# Fitting a two-helix minibinder to the ribonuclease P protein

An arginine, flanked by a lysine and a histidine, marks one edge of this binding site on the ribonuclease P protein component from an unclassified Ignavibacteriota bacterium. Beside it, nonpolar side chains line a surface of strands and helix, ringed by more positive charge.

Target sequence: MNSLTPLMVPIKGHDSFKRVLAKGIIVRTDNFLGSFVPNTRKIEPVCFGISIPKRHAKKAVVRNRTKRLVKESLISLAQNEKEKLLTFEEFVLIRTVKLPSHPKLVRLDDVKSEIYALFGKAMMRIG

Starting binder, 63 residues: NDDDDDDWDDFVDRFLRVMEPLERIFRRLSRRLSEGVKERLREILDEILFSILKAMARLFENQ

Backbone model:
């Protein structure tokens, strides 16, 4: 395996986030929304964005933990279902519902389940 | 970090202010609807909501 090139990189800049929203296929779960731009050539790296609005988590520790758990979920997806991750050249994931005040109440299993569901729904929209 | 995304935070906040009233209307109406009708209503409201989001993204991108 040639692992010197990253599989996914973060999106830089606010205009890039808005561009992905305008262009992408939008799907939702109970607590997240995602916009996914198809990658018909399956070229790496893919670009991702994660938004945890201050409206939904006033404490930075809660926002940062949630972003970390979303990134961990994407890494898990890349390990277990790489083809689904590579289907989309760019995507943005947004938390749409309030988070608990205590960072430990944000649980990896819950976040991972929703991230997997977003990709599943996005796959269904192109298929 | 979050502080570098002030314009993005404002954009998302404006969208959520549109989304929240629609979600409240959905919850209120859903109490009186069968499961099939709830699902159809969800689909219709999502179509409207996502169209608004795309329009907002295009509008603010061009300004």
């Amino acid at each position: 395996m040639n692992s010197l090139t990253p599989l996914m990189v973060p999106i830089k800049g606010h205009d890039s986030f808005k561009r992905v929203l305008a262009k992408g296929i939008i799907v939702r779960t109970d607590n997240f929304l995602g916009s996914f731009v198809p990658n018909t050539r399956k070229i790496e790296p893919v670009c991702f964005g994660i938004s945890i609005p201050k409206r939904h988590a006033k404490k930075a520790v809660v926002r940062n933990r949630t972003k970390r758990l979303v990134k961990e979920s994407l890494i898990s997806l890349a390990q277990n279902e790489k083809e689904k991750l590579l289907t989309f050249e760019e995507f943005v994931l947004i938390r749409t519902v309030k988070l608990p005040s205590h960072p430990k109440l944000v649980r990896l299993d819950d976040v991972k389940s929703e991230i997997y569901a977003l990709f599943g729904k996005a796959m269904m929209r192109i298929g | 970090n979050d502080d570098d995304d002030d314009d993005w935070d404002d954009f998302v906040d404006r969208f959520l202010r549109v989304m929240e009233p629609l979600e409240r209307i959905f919850r209120r109406l859903s109490r009186r609807l069968s499961e099939g009708v709830k699902e159809r209503l969800r689909e219709i409201l999502d179509e409207i909501l996502f169209s608004i989001l795309k329009a907002m993204a295009r509008l603010f991108e061009n300004q």

That arginine is the target's Arg55, and it forms salt bridges with Asp13 and Glu20 on the binder's helix 1. The same helix sets Trp8 against target Phe17, Leu21 and Ile94, while helix 2 lays Phe50 across the strand from Ile26 to Arg28.

The structures here are all computed, and each verdict on binding comes from rating a modelled interface, with nothing measured. Every step mutates the working design, the best so far, and is compared with it.

## Step 1: V12I + F50M + K54L

What happens when three contact residues take new nonpolar side chains?

Result: The variant is predicted to bind far more weakly, and the model cannot place it reliably. Previously, binder Val12 met target Pro53 and Phe50 covered the strand, while binder Lys54 hydrogen-bonded to the backbone of target Ala22 and Gly24. Leucine cannot make those side-chain bonds, but any of the three mutations could be responsible.

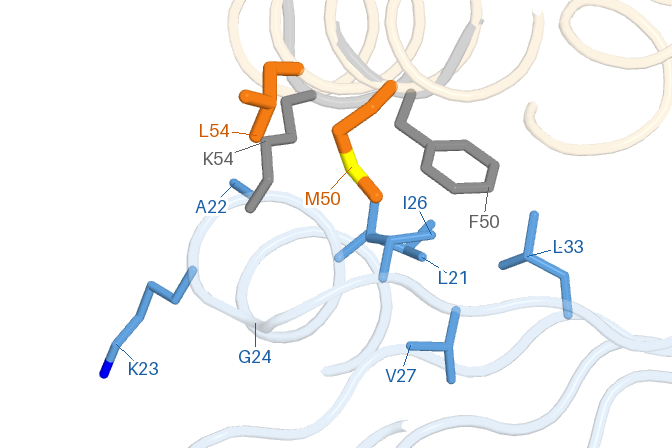
F50M and K54L, with the variant overlaid on the earlier pose near target Ala22, Gly24 and Ile26; old side chains are gray, new ones orange and target residues blue. Dashes in these pictures mark polar contacts in a single prediction; the description keeps to bonds found in a majority of the models.

## Step 2: D7S + F50E + F60Y

How does a more polar set of side chains fare?

Result: It scores below the working design. Ser7 gains a hydrogen bond to target His14, and Tyr60 keeps the old contact with Lys18. Glu50 retains Ile26 and pairs with target Arg125 but gives up Val27 and Arg28. Two hydrogen bonds elsewhere also disappear, so the new polar contacts seem insufficient compensation.

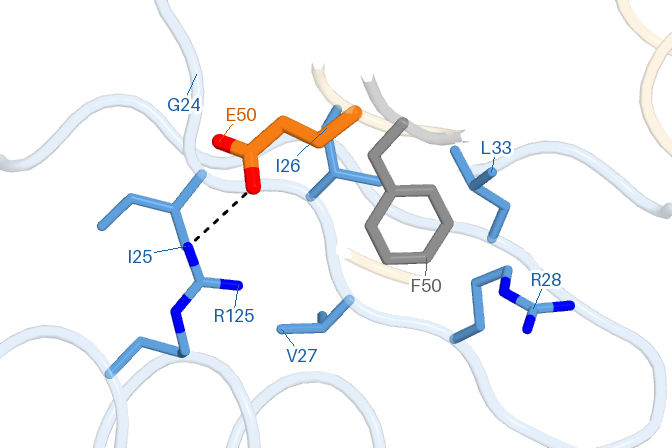
F50E beside target Ile26, Val27, Arg28 and Arg125.

## Step 3: E23I

What if a glutamate on helix 1 becomes isoleucine?

Result: By the model, binding is much less likely, and no dependable pose emerges. Binder Glu23 formed a salt bridge with target Arg28, which isoleucine cannot do. As the only mutation, it suggests that this charge pair helps anchor the binder.

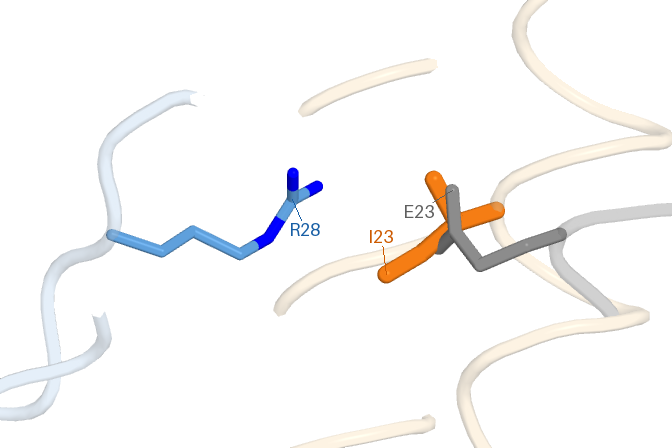
E23I near target Arg28.

## Step 4: D5E + W8F + F50E

What comes of a longer acid, a smaller ring and a new charge?

Result: This is a poorer predicted binder. Glu5 loses the contact Asp5 had with target His14. Phe8 stays in the nonpolar patch and reaches Val92, but lacks tryptophan's hydrogen bond to Ser51. Glu50 again trades strand coverage for target Arg125. These effects cannot be separated here.

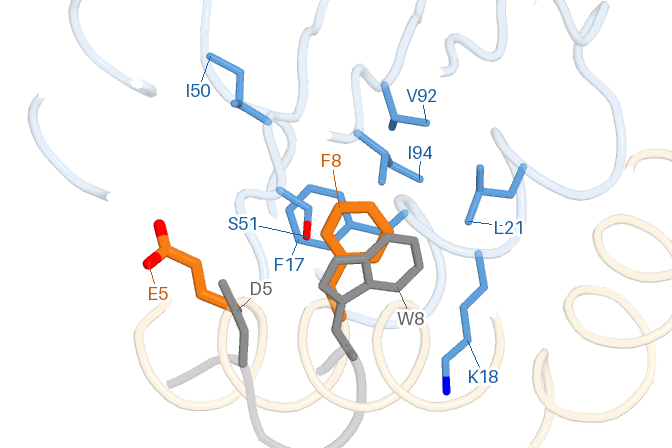
W8F and D5E, with target Phe17, Leu21, Ser51 and Ile94.

## Step 5: V12L + F50I + K54E

How do two aliphatic swaps combine with a charge reversal?

Result: The combination is predicted to be deleterious, and the pose shifts. Leu12 adds target Ser51 to its Pro53 contact, and Ile50 meets Ala22 and Ile26, leaving Val27 and Arg28. Binder Glu54 only grazes Ala22, plausibly because a carboxylate cannot donate hydrogen bonds to backbone carbonyls. Trp8 also loses target Leu21 and Ile94.

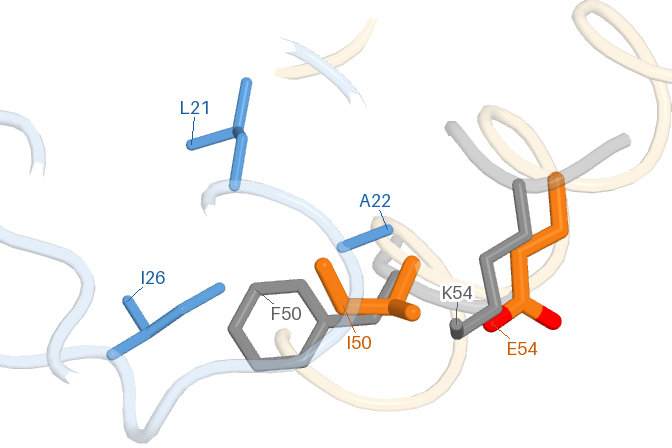
F50I and K54E, with the old binder overlaid on the new pose beside target Leu21, Ala22 and Ile26.

## Step 6: W8F + E35G + A55S

What does a smaller ring do alongside two helix 2 mutations?

Result: The variant is predicted to bind more tightly and becomes the working design. Phe8 keeps target Phe17 and Ser51, exchanging Lys18, Leu21 and Ile94 for Gly49, Ile50 and Val92. Binder Asp9 now supplies a hydrogen bond to Ser51, perhaps standing in for tryptophan's. Binder positions 35 and 55 have no persistent target contact before or after, but no mutation here can take sole credit.

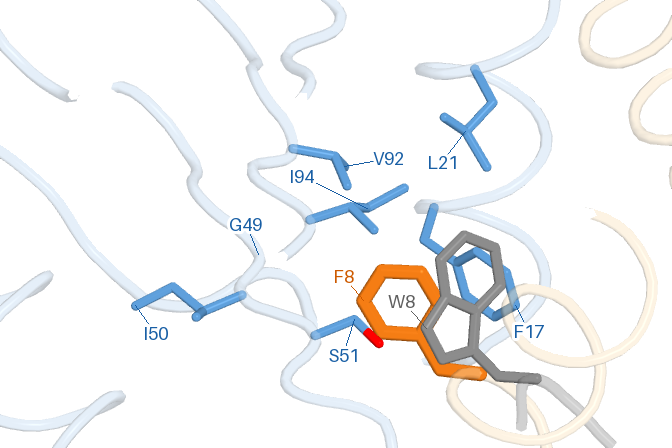
W8F among target Phe17, Gly49, Ile50, Ser51 and Val92.

## Step 7: D7S

How does serine alone compare with aspartate here?

Result: It scores below the working design. Ser7 keeps Asp7's contact with target His14 and adds a hydrogen bond, while distant Phe50 loses target Leu33. The local contacts do not explain the drop, though removing an acid may be costly against so basic a surface.

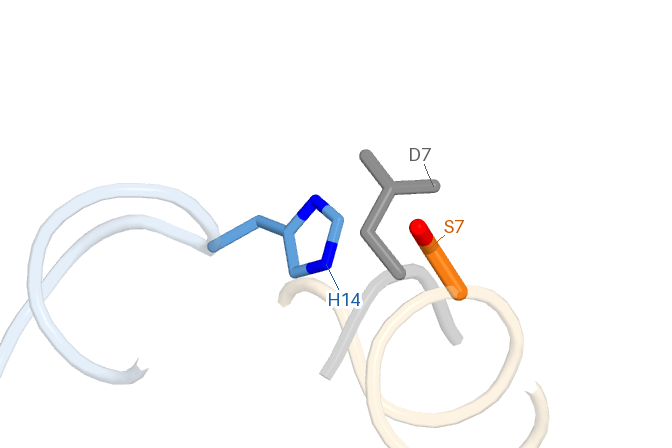
D7S beside target His14.

## Step 8: R42M + L49Y + F50W

What if helix 2 loses a charge and gains larger rings?

Result: The predicted effect is strongly deleterious, with no trustworthy pose. Binder Arg42 sat near the like charge of target Arg28, Leu49 brushed that residue, and Phe50 lay against Ile26, Arg28 and Leu33. The added bulk may outweigh any relief from repulsion, although that is only an inference.

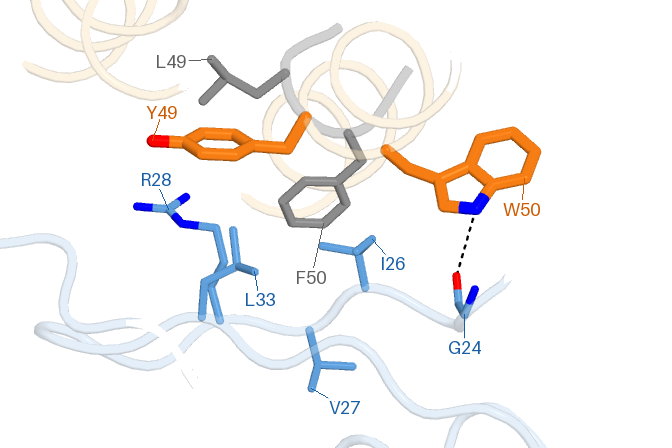
F50W and L49Y near target Ile26, Arg28 and Leu33.

## Step 9: E61L + N62A

What do two nonpolar residues do at the end of helix 2?

Result: They yield a better predicted binder, and both are carried forward. Glu61 only skimmed the target, whereas Leu61 rests against Asp15, Lys18 and Arg19, probably using the hydrocarbon portions of their side chains. Binder Asp7 also gains a salt bridge to Lys18. Position 62 makes no lasting contact either way, but its share is untested.

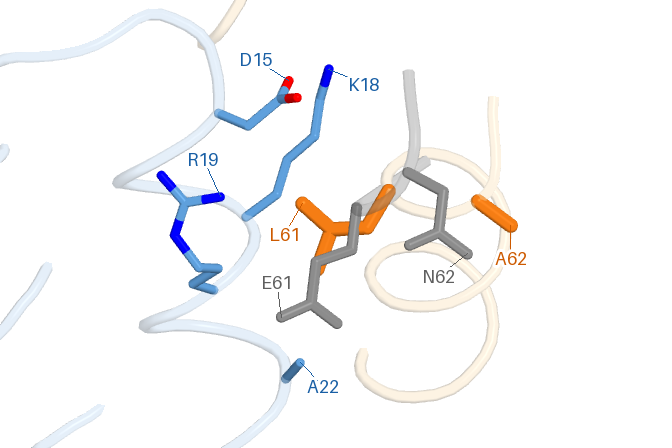
E61L and N62A, with target Asp15, Lys18, Arg19 and Ala22.

## Step 10: F50E

What does glutamate at position 50 do by itself?

Result: The model expects much weaker binding. Phe50 spanned target Ile26, Val27, Arg28 and Leu33; glutamate keeps only Ile26 and bridges to Arg125. Binder Lys54 also loses its hold on Ala22 and Ile26. A single charge pair apparently cannot replace the ring's broad contact.

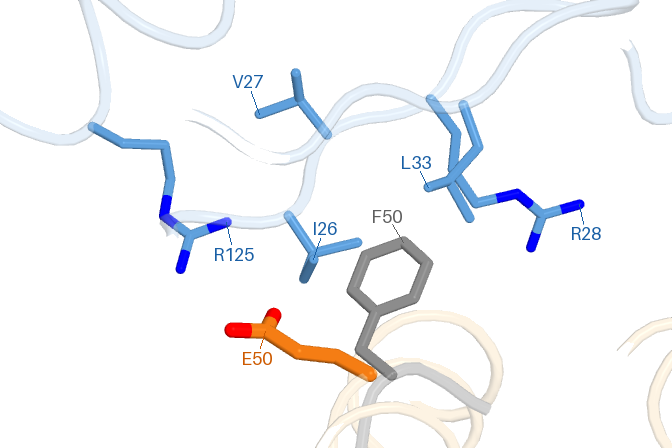
F50E with target Ile26, Val27, Arg28, Leu33 and Arg125.

## Step 11: D5E

Does one extra methylene near the start of helix 1 matter?

Result: The mutation is predicted to be beneficial and joins the working design. By now binder Asp5 forms a salt bridge with target Lys67, and Glu5 preserves it, while Phe8 loses target Val92. The contacts offer no clear explanation; glutamate's longer reach or greater helix propensity might help.

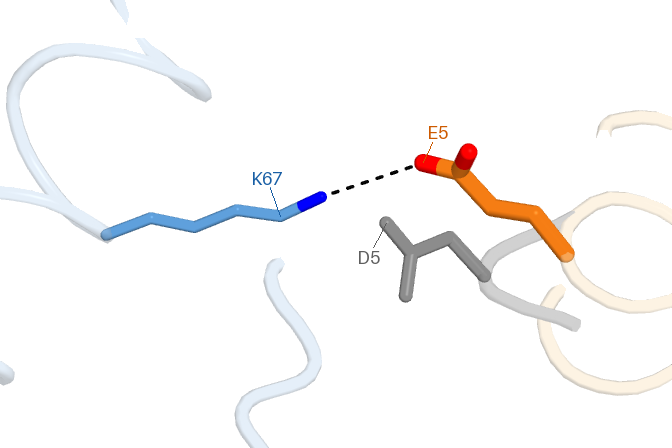
D5E beside target Lys67.

## Step 12: F50E

How does this swap behave with Glu5 in place?

Result: It scores far below the working design. Glu50 again reaches target Arg125 at the expense of Val27, Arg28 and Leu33. Binder Lys54 loses its hydrogen bond to Ala22 and Asp46 no longer nestles against Arg28, suggesting that the ring helps seat its neighbours.

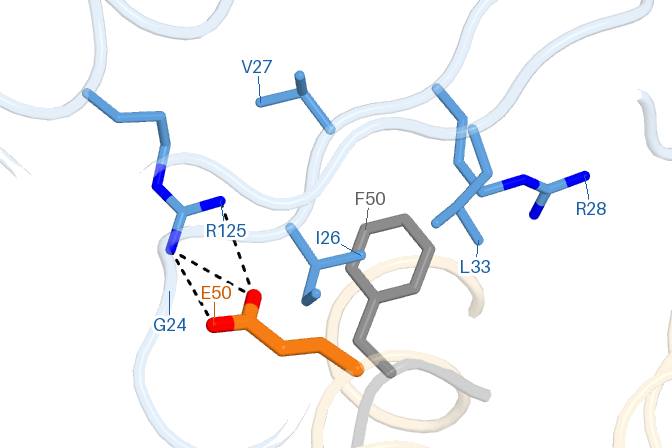
F50E near target Gly24, Ile26, Arg28 and Arg125.

## Step 13: V18I + F26H + F50E

What if two mutations away from the interface accompany Glu50?

Result: Binding is less likely, by the model. Binder positions 18 and 26 make no consistent target contact in either form, and Glu50 repeats its exchange of strand contacts for Arg125. The drop is milder than with F50E alone, which the contacts leave unexplained.

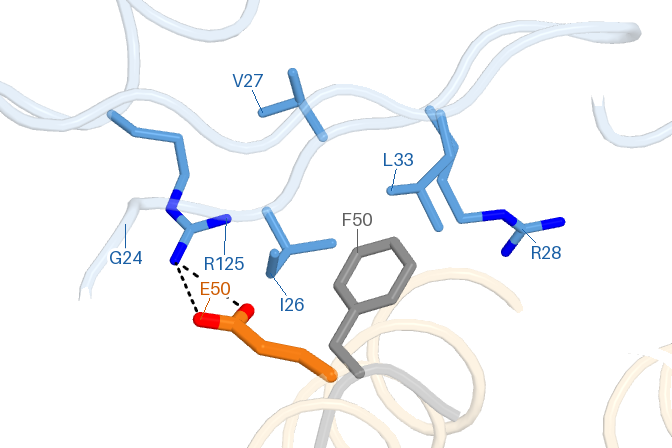
F50E with target Ile26, Val27, Leu33 and Arg125.

## Step 14: D9E

What does lengthening the acid at position 9 do?

Result: The change is predicted to be neutral, and the working design keeps Asp9. Both acids touch target Lys54 and hydrogen-bond to its backbone. Glu9 adds a contact with Pro53, but binder Asp6 loses its salt bridge to that lysine, so the effects may cancel.

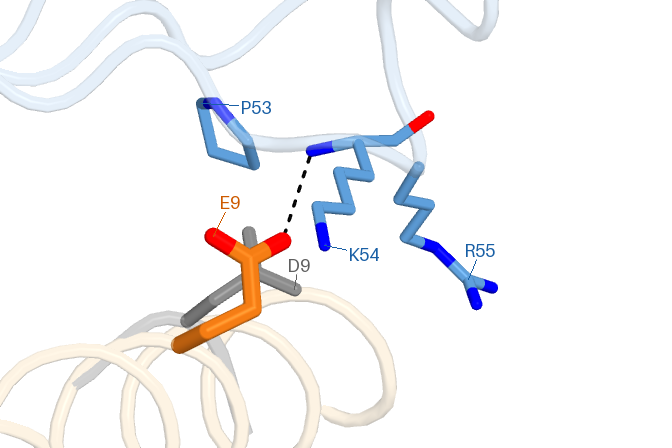
D9E beside target Pro53, Lys54 and Arg55.

## Step 15: D4L + D7Y + F11V

How does helix 1 respond to two fewer acids and a smaller residue at position 11?

Result: This is a much poorer predicted binder. Leu4 touches target Lys12, Gly13 and His14 but lacks Asp4's hydrogen bond to His14. Tyr7 replaces the Lys18 salt bridge with a hydrogen bond. Val11 scarcely reaches Leu21, and Phe8 loses Lys18 and Leu21. Lost charge and thinner packing may both contribute.

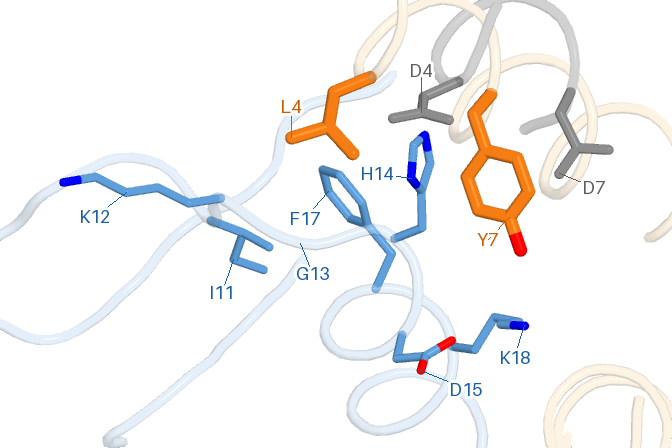
D4L and D7Y near target Lys12, His14, Asp15 and Lys18.

## Step 16: E5Y + D46A

What happens when each helix gives up an acid?

Result: The variant is predicted to bind far more weakly. Binder Glu5 paired with target Lys67 and Asp46 with Arg28, and neither replacement holds a stable contact. Binder Asp4 and Asp6 also lose their partners. Charge pairing seems important, though the cost cannot be divided between the mutations.

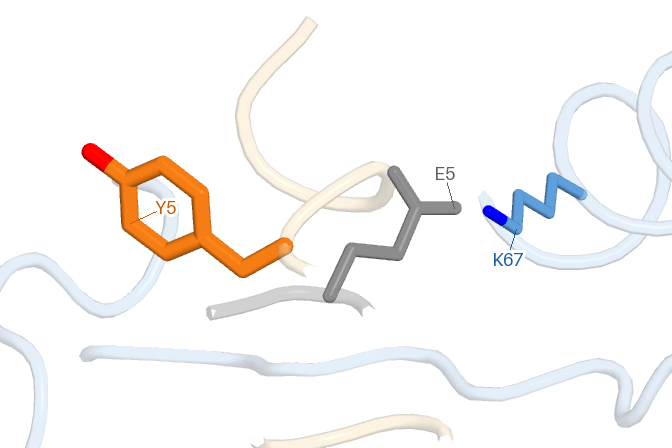
E5Y near target Lys67.

## Step 17: F50E + I52V

How does Glu50 fare with a smaller residue nearby?

Result: The pair scores far below the working design. Binder position 52 stays clear of the target, while Glu50 keeps Ile26, gains Arg125 and loses the ring's other contacts. On helix 1, Asp9 lets go of target Lys54, and Leu16 of Pro53. Earlier steps show that F50E alone can cause a drop this large.

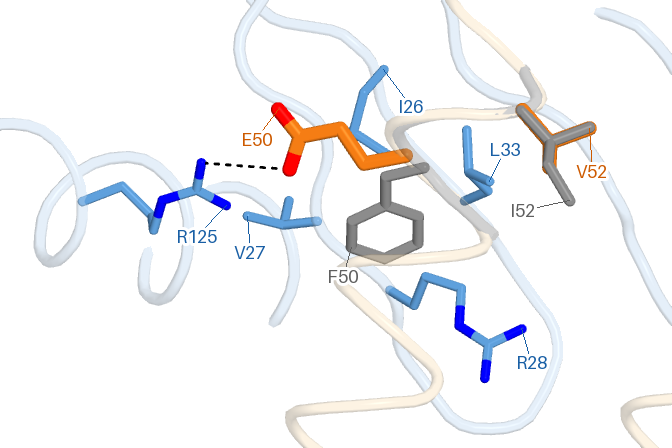
F50E and I52V, with target Ile26, Arg28, Leu33 and Arg125.

## The final design

The best design carries D5E + W8F + E35G + A55S + E61L + N62A. It is predicted to bind far more tightly than the start, with a confidently modelled interface.

Final sequence: NDDDEDDFDDFVDRFLRVMEPLERIFRRLSRRLSGGVKERLREILDEILFSILKSMARLFLAQ

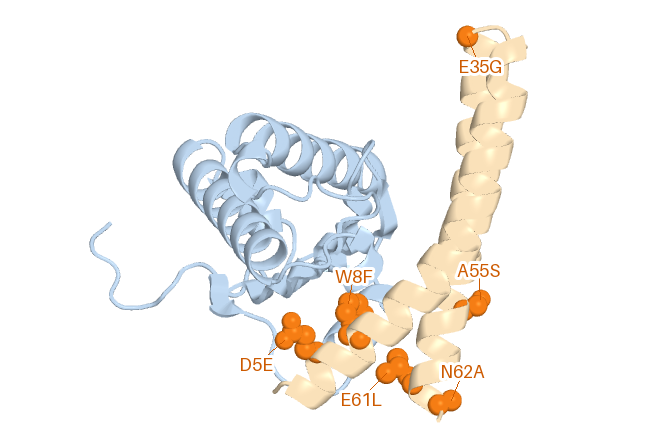
The final complex, with the target pale blue, the binder pale orange and side chains that differ from the start as orange spheres.

## What this target wants

The predictions favor a nonpolar centre bordered by acids. Binder Phe50 should stay over target Ile26, Val27, Arg28 and Leu33: every variant replacing it scored lower, although only glutamate was tested alone. Phe8 and Phe11 cover the region around target Leu21, with Leu53 nearby and Leu61 against Lys18 and Arg19. Val12 and Leu16 meet target Pro53.

Around them, the model favors Glu23 and Asp46 facing target Arg28, Glu5 facing Lys67, and Asp7 facing Lys18. Position 9 accepts either acid. Binder Lys54 supplies hydrogen bonds to the target backbone, and Asp13 and Glu20, never mutated, pair with target Arg55.

The predictions argue against removing acids that face basic residues, and against trading a broad aromatic contact for one new salt bridge.